Mutational analysis of a minibinder against a bacterial J domain-containing protein

The target is a bacterial J domain-containing protein. Its binding site is mostly helical, with a hydrophobic patch of Val32, Trp33, Phe38 and Leu44 bordered by Asp28, Arg37, Arg43 and Lys47. The structures here are models, and every effect on binding is a prediction drawn from them, not a measurement.

Target sequence: MNHINRCYEILGLQPGVTLEQVKQAYRDLTMVWHPDRFSHNPRLQEKAQEELKKINEAYEVLKSSTFSASANTHSSSSASSTDERSDSQKTRQSNSY

Starting 63-residue binder: QNSKEEELKELLEMFIIIAKQIKEEGFSDNARRALKRLRKKILKLAKEVGKYDEAIKIVNEAL

A model of the two together, with the target as the first chain:
Amino acid sequence: MNHINRCYEILGLQPGVTLEQVKQAYRDLTMVWHPDRFSHNPRLQEKAQEELKKINEAYEVLKSSTFSASANTHSSSSASSTDERSDSQKTRQSNSY
Amino acid sequence: QNSKEEELKELLEMFIIIAKQIKEEGFSDNARRALKRLRKKILKLAKEVGKYDEAIKIVNEAL
């Protein structure tokens, strides 16, 4: 089974939707599972965080995959000094299991 | 064994909270899809532990 298709399934999408639709689904799902909505019950909050982890991972896979597919739109669209290297220090290969 | 029944109770409570949120804030297609997927997961688990009819009542009342 293609793990890309699984990522679409986690976000509730069909394969082939646009990156914009992927981003919107991601945002909506993070609102649905936001831990603050479950702060009254730590067990539910933990479960919501576990769902968000799956959602985040699926989003990263799809975003990375879409970047590869759209790499040819790499026209130097200009000097944006937006340093987005905020805190993504994920080098672990979670392609396991 | 009991963990499946406890997971069912947790999912049902989360369903109720999310359904209430959708009613109060309006709906989005993705929020409705999340609720629909959660409902499907709940009913599948409820069937496994023999509580399908109870789960359906709770889900329908939350909607």
């Amino acid at each position: 089974m293609n793990h890309i298709n699984r990522c679409y399934e986690i976000l509730g999408l069909q394969p082939g939707v646009t990156l914009e639709q992927v981003k919107q689904a991601y945002r909506d799902l993070t609102m649905v599972w936001h831990p603050d909505r479950f702060s009254h019950n730590p067990r539910l909050q933990e479960k919501a965080q576990e769902e968000l982890k799956k959602i985040n991972e699926a989003y990263e896979v799809l975003k990375s995959s879409t970047f590869s597919a759209s790499a040819n739109t790499h026209s130097s669209s200009s000097a944006s000094s937006t340093d987005e290297r905020s805190d993504s220090q994920k080098t672990r290969q979670s392609n396991s299991y | 064994q009991n963990s499946k029944e406890e997971e069912l109770k947790e999912l049902l409570e989360m369903f109720i909270i999310i359904a209430k949120q959708i009613k109060e804030e309006g709906f989005s297609d993705n929020a409705r899809r999340a609720l629909k997927r959660l409902r499907k997961k709940i009913l599948k688990l409820a069937k496994e532990v023999g509580k399908y009819d109870e789960a359906i009542k709770i889900v329908n009342e939350a909607l």

Each step mutates the incumbent, the best design so far, and is judged against it. Mutated residues belong to the binder, and the partners they touch belong to the target.

1. Glu10→Gly + Gln21→His + Glu25→Tyr alters the binder's first helix, where Glu10 forms a salt bridge with target Arg43, and Gln21 and Glu25 make polar bonds to Arg37. The variant is predicted to bind more weakly. All three bonds vanish and the binder shifts, probably because its polar anchors go together.

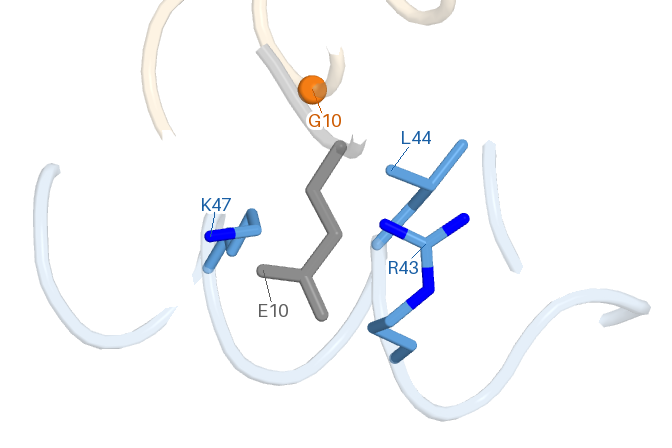
Glu10→Gly near target Arg43, Leu44 and Lys47, with the old side chain gray, the new one orange and target residues blue. These views use one predicted model apiece and draw its polar contacts as dashes; the discussion ignores those that don't recur across predictions.

2. Gln21→Leu replaces a residue that lies against target Arg37 and hydrogen-bonds to it. This is predicted to improve binding, and the variant becomes the incumbent. Leucine still touches Arg37 and adds Val32. Nonpolar packing apparently outweighs the loss of both the hydrogen bond and binder Glu25's salt bridge.

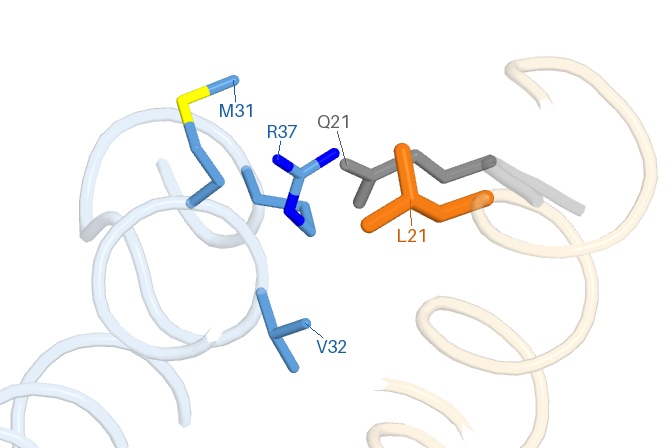
Gln21→Leu beside target Met31, Val32 and Arg37.

3. Phe27→Leu + Lys41→Glu + Asp53→Arg changes three residues with no stable target contact. The combination is predicted to impair binding. Leu27 reaches target Met31, but binder Glu7 loses its salt bridge to Lys47 and binder Asn30 its packing against Asp28, which may cost more.

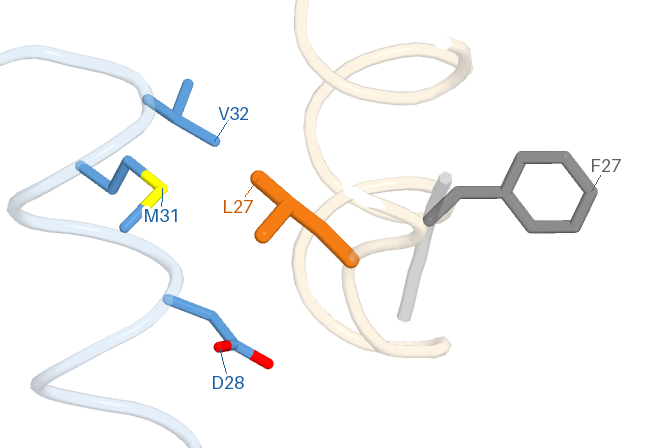
Phe27→Leu beside target Asp28, Met31 and Val32.

4. In Glu6→Ala + Glu13→Asn, the first glutamate pairs with target Arg43, while the second hydrogen-bonds to His40 and rests on Leu44. The design is predicted to bind more weakly. Ala6 makes no lasting contact and Asn13 only grazes Leu44, so contacts are plausibly lost without compensation.

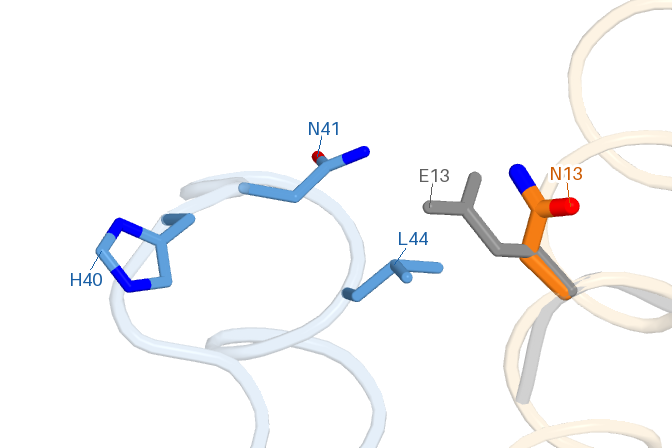
Glu13→Asn beside target His40, Asn41 and Leu44.

5. Leu21→Phe + Leu38→Met exchanges one leucine lying against target Val32 and Arg37 and another against Trp33. Predicted binding is essentially unchanged, and the incumbent stays. Both replacements keep those contacts and Phe21 adds Met31, suggesting some latitude in hydrophobic shape.

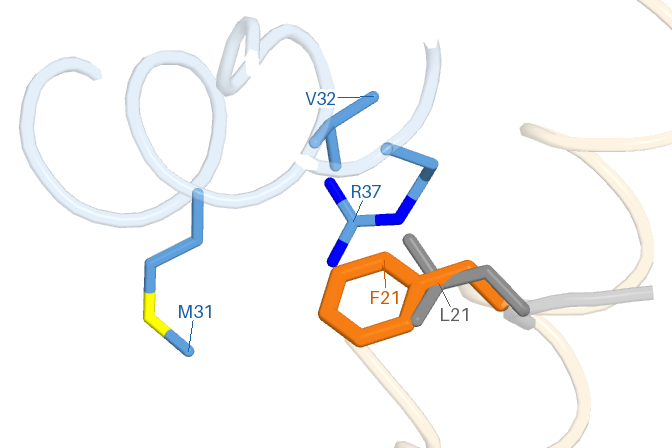
Leu21→Phe beside target Met31, Val32 and Arg37.

6. Glu13→Tyr + Asn30→Ala + Lys57→Arg removes hydrogen bonds from Glu13 to target His40 and from Asn30 to Asp28; Lys57 has no stable partner. Together they are predicted to impair binding. Tyr13 keeps only Leu44 and Ala30 only Ala25, perhaps too little to repay the lost bonds.

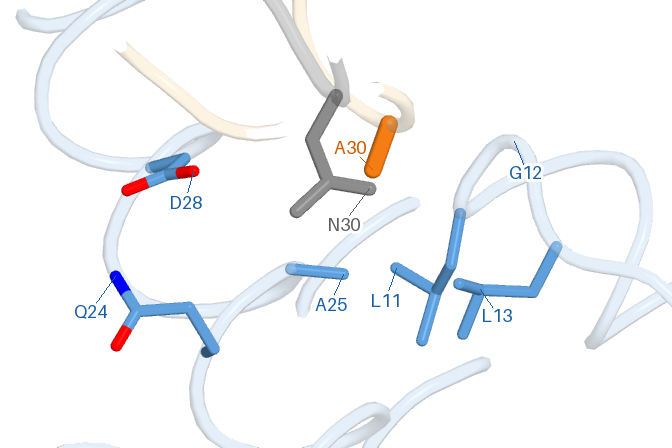
Asn30→Ala amid target Leu11, Gly12, Leu13, Gln24, Ala25 and Asp28.

7. Glu6→Arg + Phe27→Leu + Asn30→Ala + Lys41→Glu alters the partners of target Arg43 (Glu6) and of Ala25 and Asp28 (Asn30), plus two residues without steady contacts. The variant is predicted to bind far more tightly and becomes the incumbent. Leu27 lies against Asp28 and Met31, Ala30 fits against Ala25 and Leu29, and Glu41 takes over the Lys47 salt bridge from binder Glu7. Arg6 has no stable partner. Three of these mutations appeared in losing variants, so the gain probably depends on the combination.

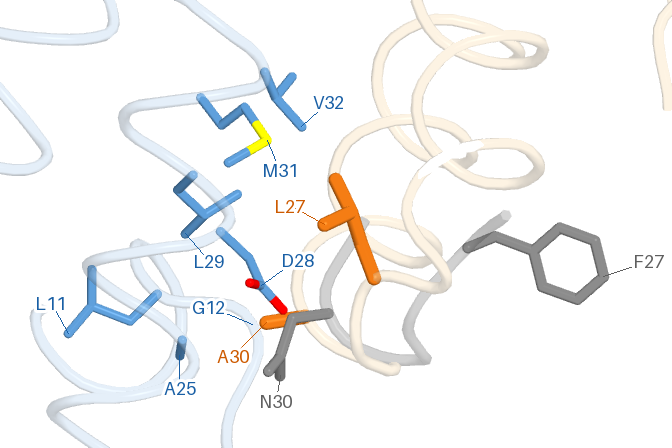
Asn30→Ala and Phe27→Leu amid target Leu11, Gly12, Ala25, Asp28, Leu29, Met31 and Val32.

8. Glu10→Gln + Glu13→Asp + Met14→Asn + Leu21→Ala runs along the first helix. The glutamates hydrogen-bond to target Asn41 and His40, Met14 contacts Trp33, Phe38, Leu44 and Lys47, and Leu21 covers Met31, Val32 and Arg37. The design is predicted to bind far more weakly. No reliable binding arrangement emerges; removing two central hydrophobic side chains is a likely cause, though neither is tested alone.

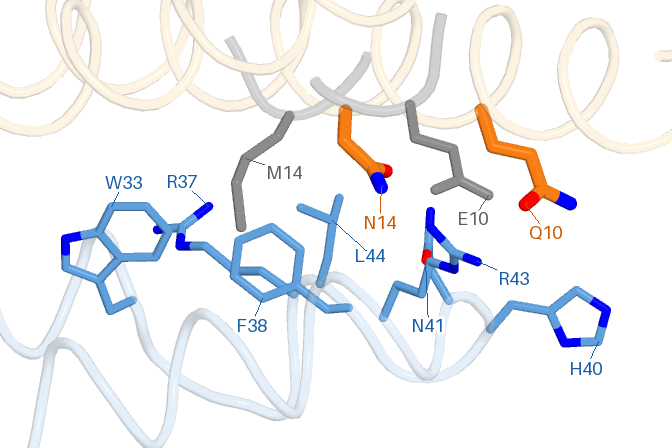
Met14→Asn and Glu10→Gln with target Trp33, Arg37, Phe38, His40, Asn41, Arg43 and Leu44.

9. Glu13→Leu + Ile18→Glu replaces the partner of target His40 and an isoleucine set against Val32, Trp33 and Phe38. The pair is predicted to impair binding. Leu13 finds no steady contact, while Glu18 stays on the hydrophobic patch, where its charge probably pays a penalty for shedding water.

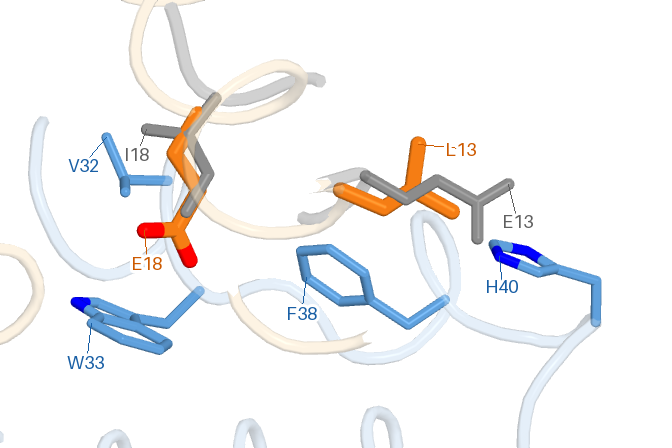
Ile18→Glu and Glu13→Leu with target Val32, Trp33, Phe38 and His40.

10. Glu13→Tyr + Ile17→Thr + Arg33→His changes residues touching target His40, Arg37 with Phe38, and Gly12, respectively. This design is predicted to bind more tightly and is carried forward. Tyr13 spreads over Phe38, His40 and Leu44, Thr17 preserves the isoleucine's contacts, and His33 stays against Gly12 without arginine's hydrogen bond. Broader packing may help, but no mutation is isolated.

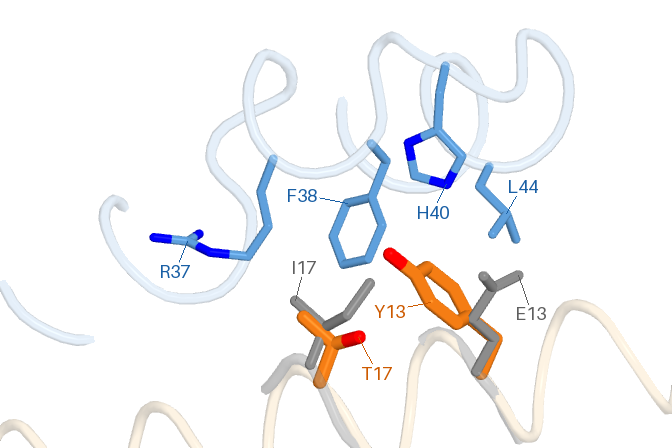
Glu13→Tyr and Ile17→Thr with target Arg37, Phe38, His40 and Leu44.

11. Leu11→Asn + Ala30→Val + Ala31→Gly affects a leucine against target Lys47, an alanine against Ala25 and Leu29, and another grazing Leu29 and Val32. The set is predicted to impair binding severely. Asn11 keeps only faint contacts, Gly31 has none, and binder Ser28 loses its hydrogen bonds to Asp28 as Val30 moves against that residue. Crowding and a helix loosened by glycine may both contribute.

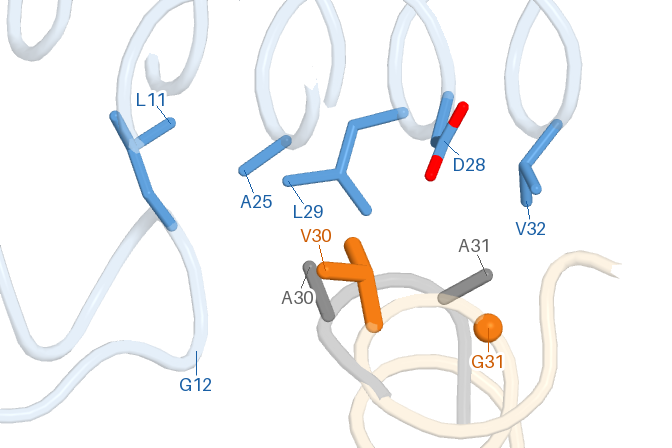
Ala30→Val and Ala31→Gly amid target Leu11, Gly12, Ala25, Asp28, Leu29 and Val32.

12. Glu25→Arg + Leu27→His + Ser28→Arg + Glu41→Asp centers on the binder's loop. Glu25 and Leu27 touch target Met31, Leu27 and Ser28 engage Asp28, and Glu41 pairs with Lys47. The variant is predicted to bind much more weakly. His27 hydrogen-bonds to Asp28, but Met31 is largely uncovered, and Arg28 and Asp41 lack stable partners. Aspartate may be too short to reach the lysine.

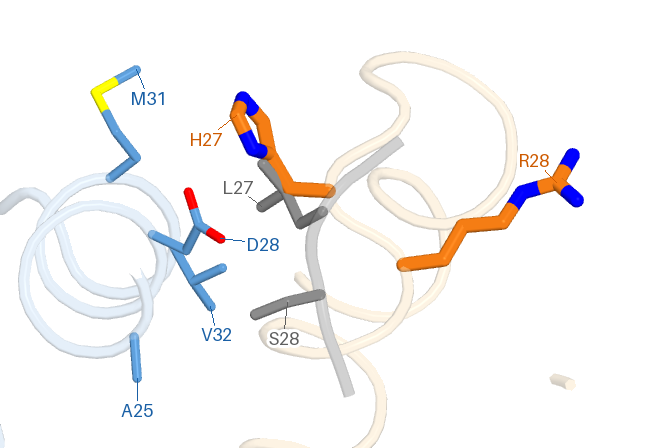
Leu27→His and Ser28→Arg with target Ala25, Asp28, Met31 and Val32.

13. Ser28→Gly + Lys51→Met replaces a serine bonded to target Asp28 through both side chain and backbone, and a lysine with no steady contact. The pair is predicted to improve binding and gives the next incumbent. Gly28 keeps the backbone bond, and Met51 makes no lasting contact. The contacts do not explain the gain, though glycine might ease the loop's turn.

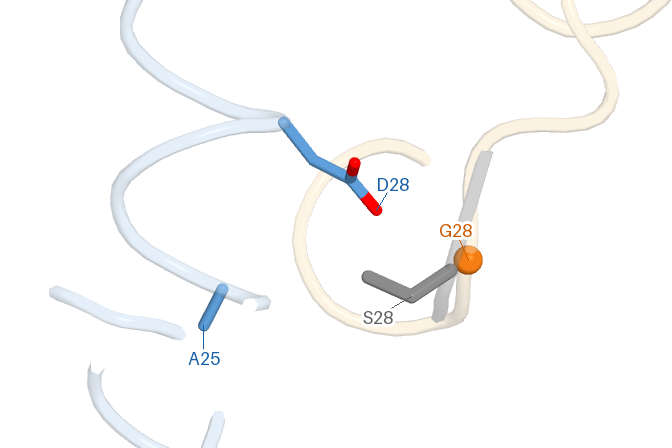
Ser28→Gly beside target Ala25 and Asp28.

14. Leu27→His alone changes the loop residue resting on target Asp28 and Met31. The design is predicted to bind far more weakly. Histidine holds neither contact, suggesting that this spot needs leucine's nonpolar fit and that the same mutation contributed to the loss in step 12.

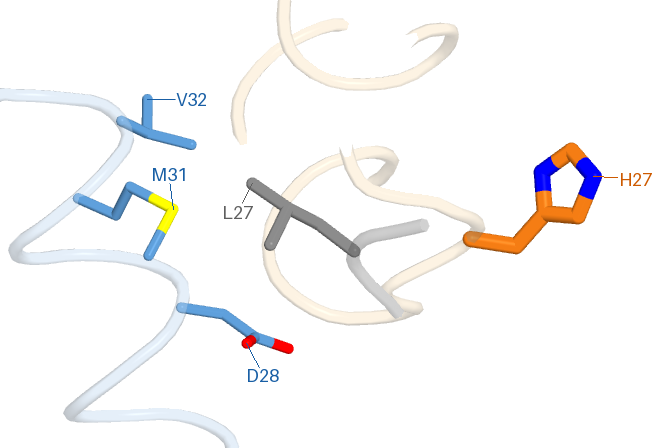
Leu27→His beside target Asp28, Met31 and Val32.

15. Glu10→Leu + Leu21→Met + Glu25→Asn alters Glu10, which hydrogen-bonds to target Asn41 and touches Leu44, and two residues against Met31. These mutations are predicted to impair binding. Packing persists, with Leu10 adding Arg43 and Met21 adding Val32. The lost hydrogen bond, or the removal of two negative charges near a basic surface, may be responsible.

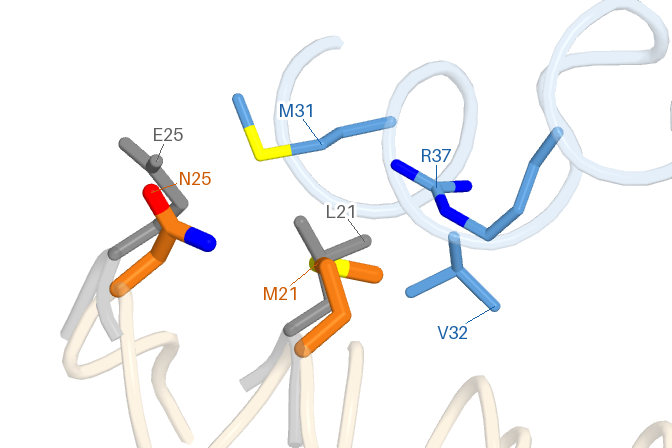
Leu21→Met and Glu25→Asn with target Met31, Val32 and Arg37.

16. Ala30→Tyr + Leu38→Tyr enlarges the alanine against target Ala25 and Leu29 and a leucine that only brushes Lys47. The variant is predicted to bind much more weakly. Tyr38 reaches Trp33 and Lys47, and Tyr30 trades Leu29 for Leu13, but binder Gly28 loses its bond to Asp28. The rings probably push the loop out of place.

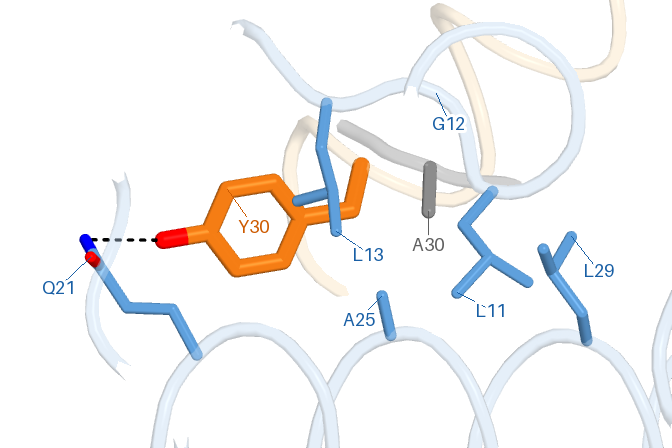
Ala30→Tyr amid target Leu11, Gly12, Leu13, Gln21, Ala25 and Leu29.

17. Tyr13→Val removes a ring lying against target Phe38 and Leu44. Predicted binding stays about the same, and the incumbent is retained. Valine makes no stable contact, so the ring's packing seems dispensable and is a doubtful explanation for step 10.

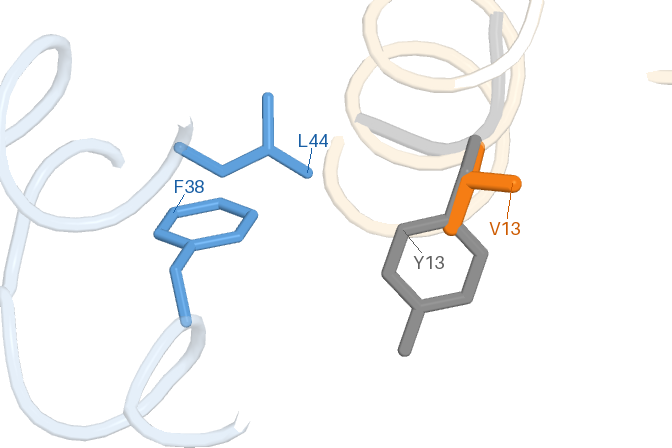
Tyr13→Val beside target Phe38 and Leu44.

The best design, from step 13, carries the mutations of steps 2, 7, 10 and 13. It has a confidently modeled interface and is predicted to bind far more tightly than the starting binder.

Final sequence: QNSKERELKELLYMFITIAKLIKEEGLGDAARHALKRLRKEILKLAKEVGMYDEAIKIVNEAL

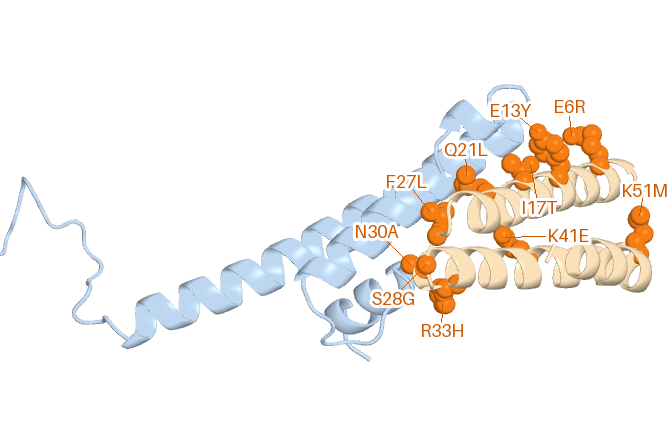
The final complex, with the target pale blue, the binder pale orange and side chains that differ from the start as orange spheres.

The predictions favor a hydrophobic center, with binder Met14 and Ile18 covering the target's Trp33 and Phe38, and a sizeable nonpolar residue at binder position 21 near Met31 and Arg37. The best-supported single choices are leucine over glutamine at 21 and leucine over histidine at 27. Around target Ala25, Asp28 and Leu29, the models prefer a compact binder surface, with Ala30 and a Gly28 whose backbone bonds to Asp28. At the rim, they favor binder Glu10 and Glu41 facing target Asn41 and Lys47, while binder position 13 accepts tyrosine or valine. They disfavor polar residues at binder positions 11, 14 and 18, bulk at 30 and a shortened acid at 41, although these warnings all rest on mutations made in combination.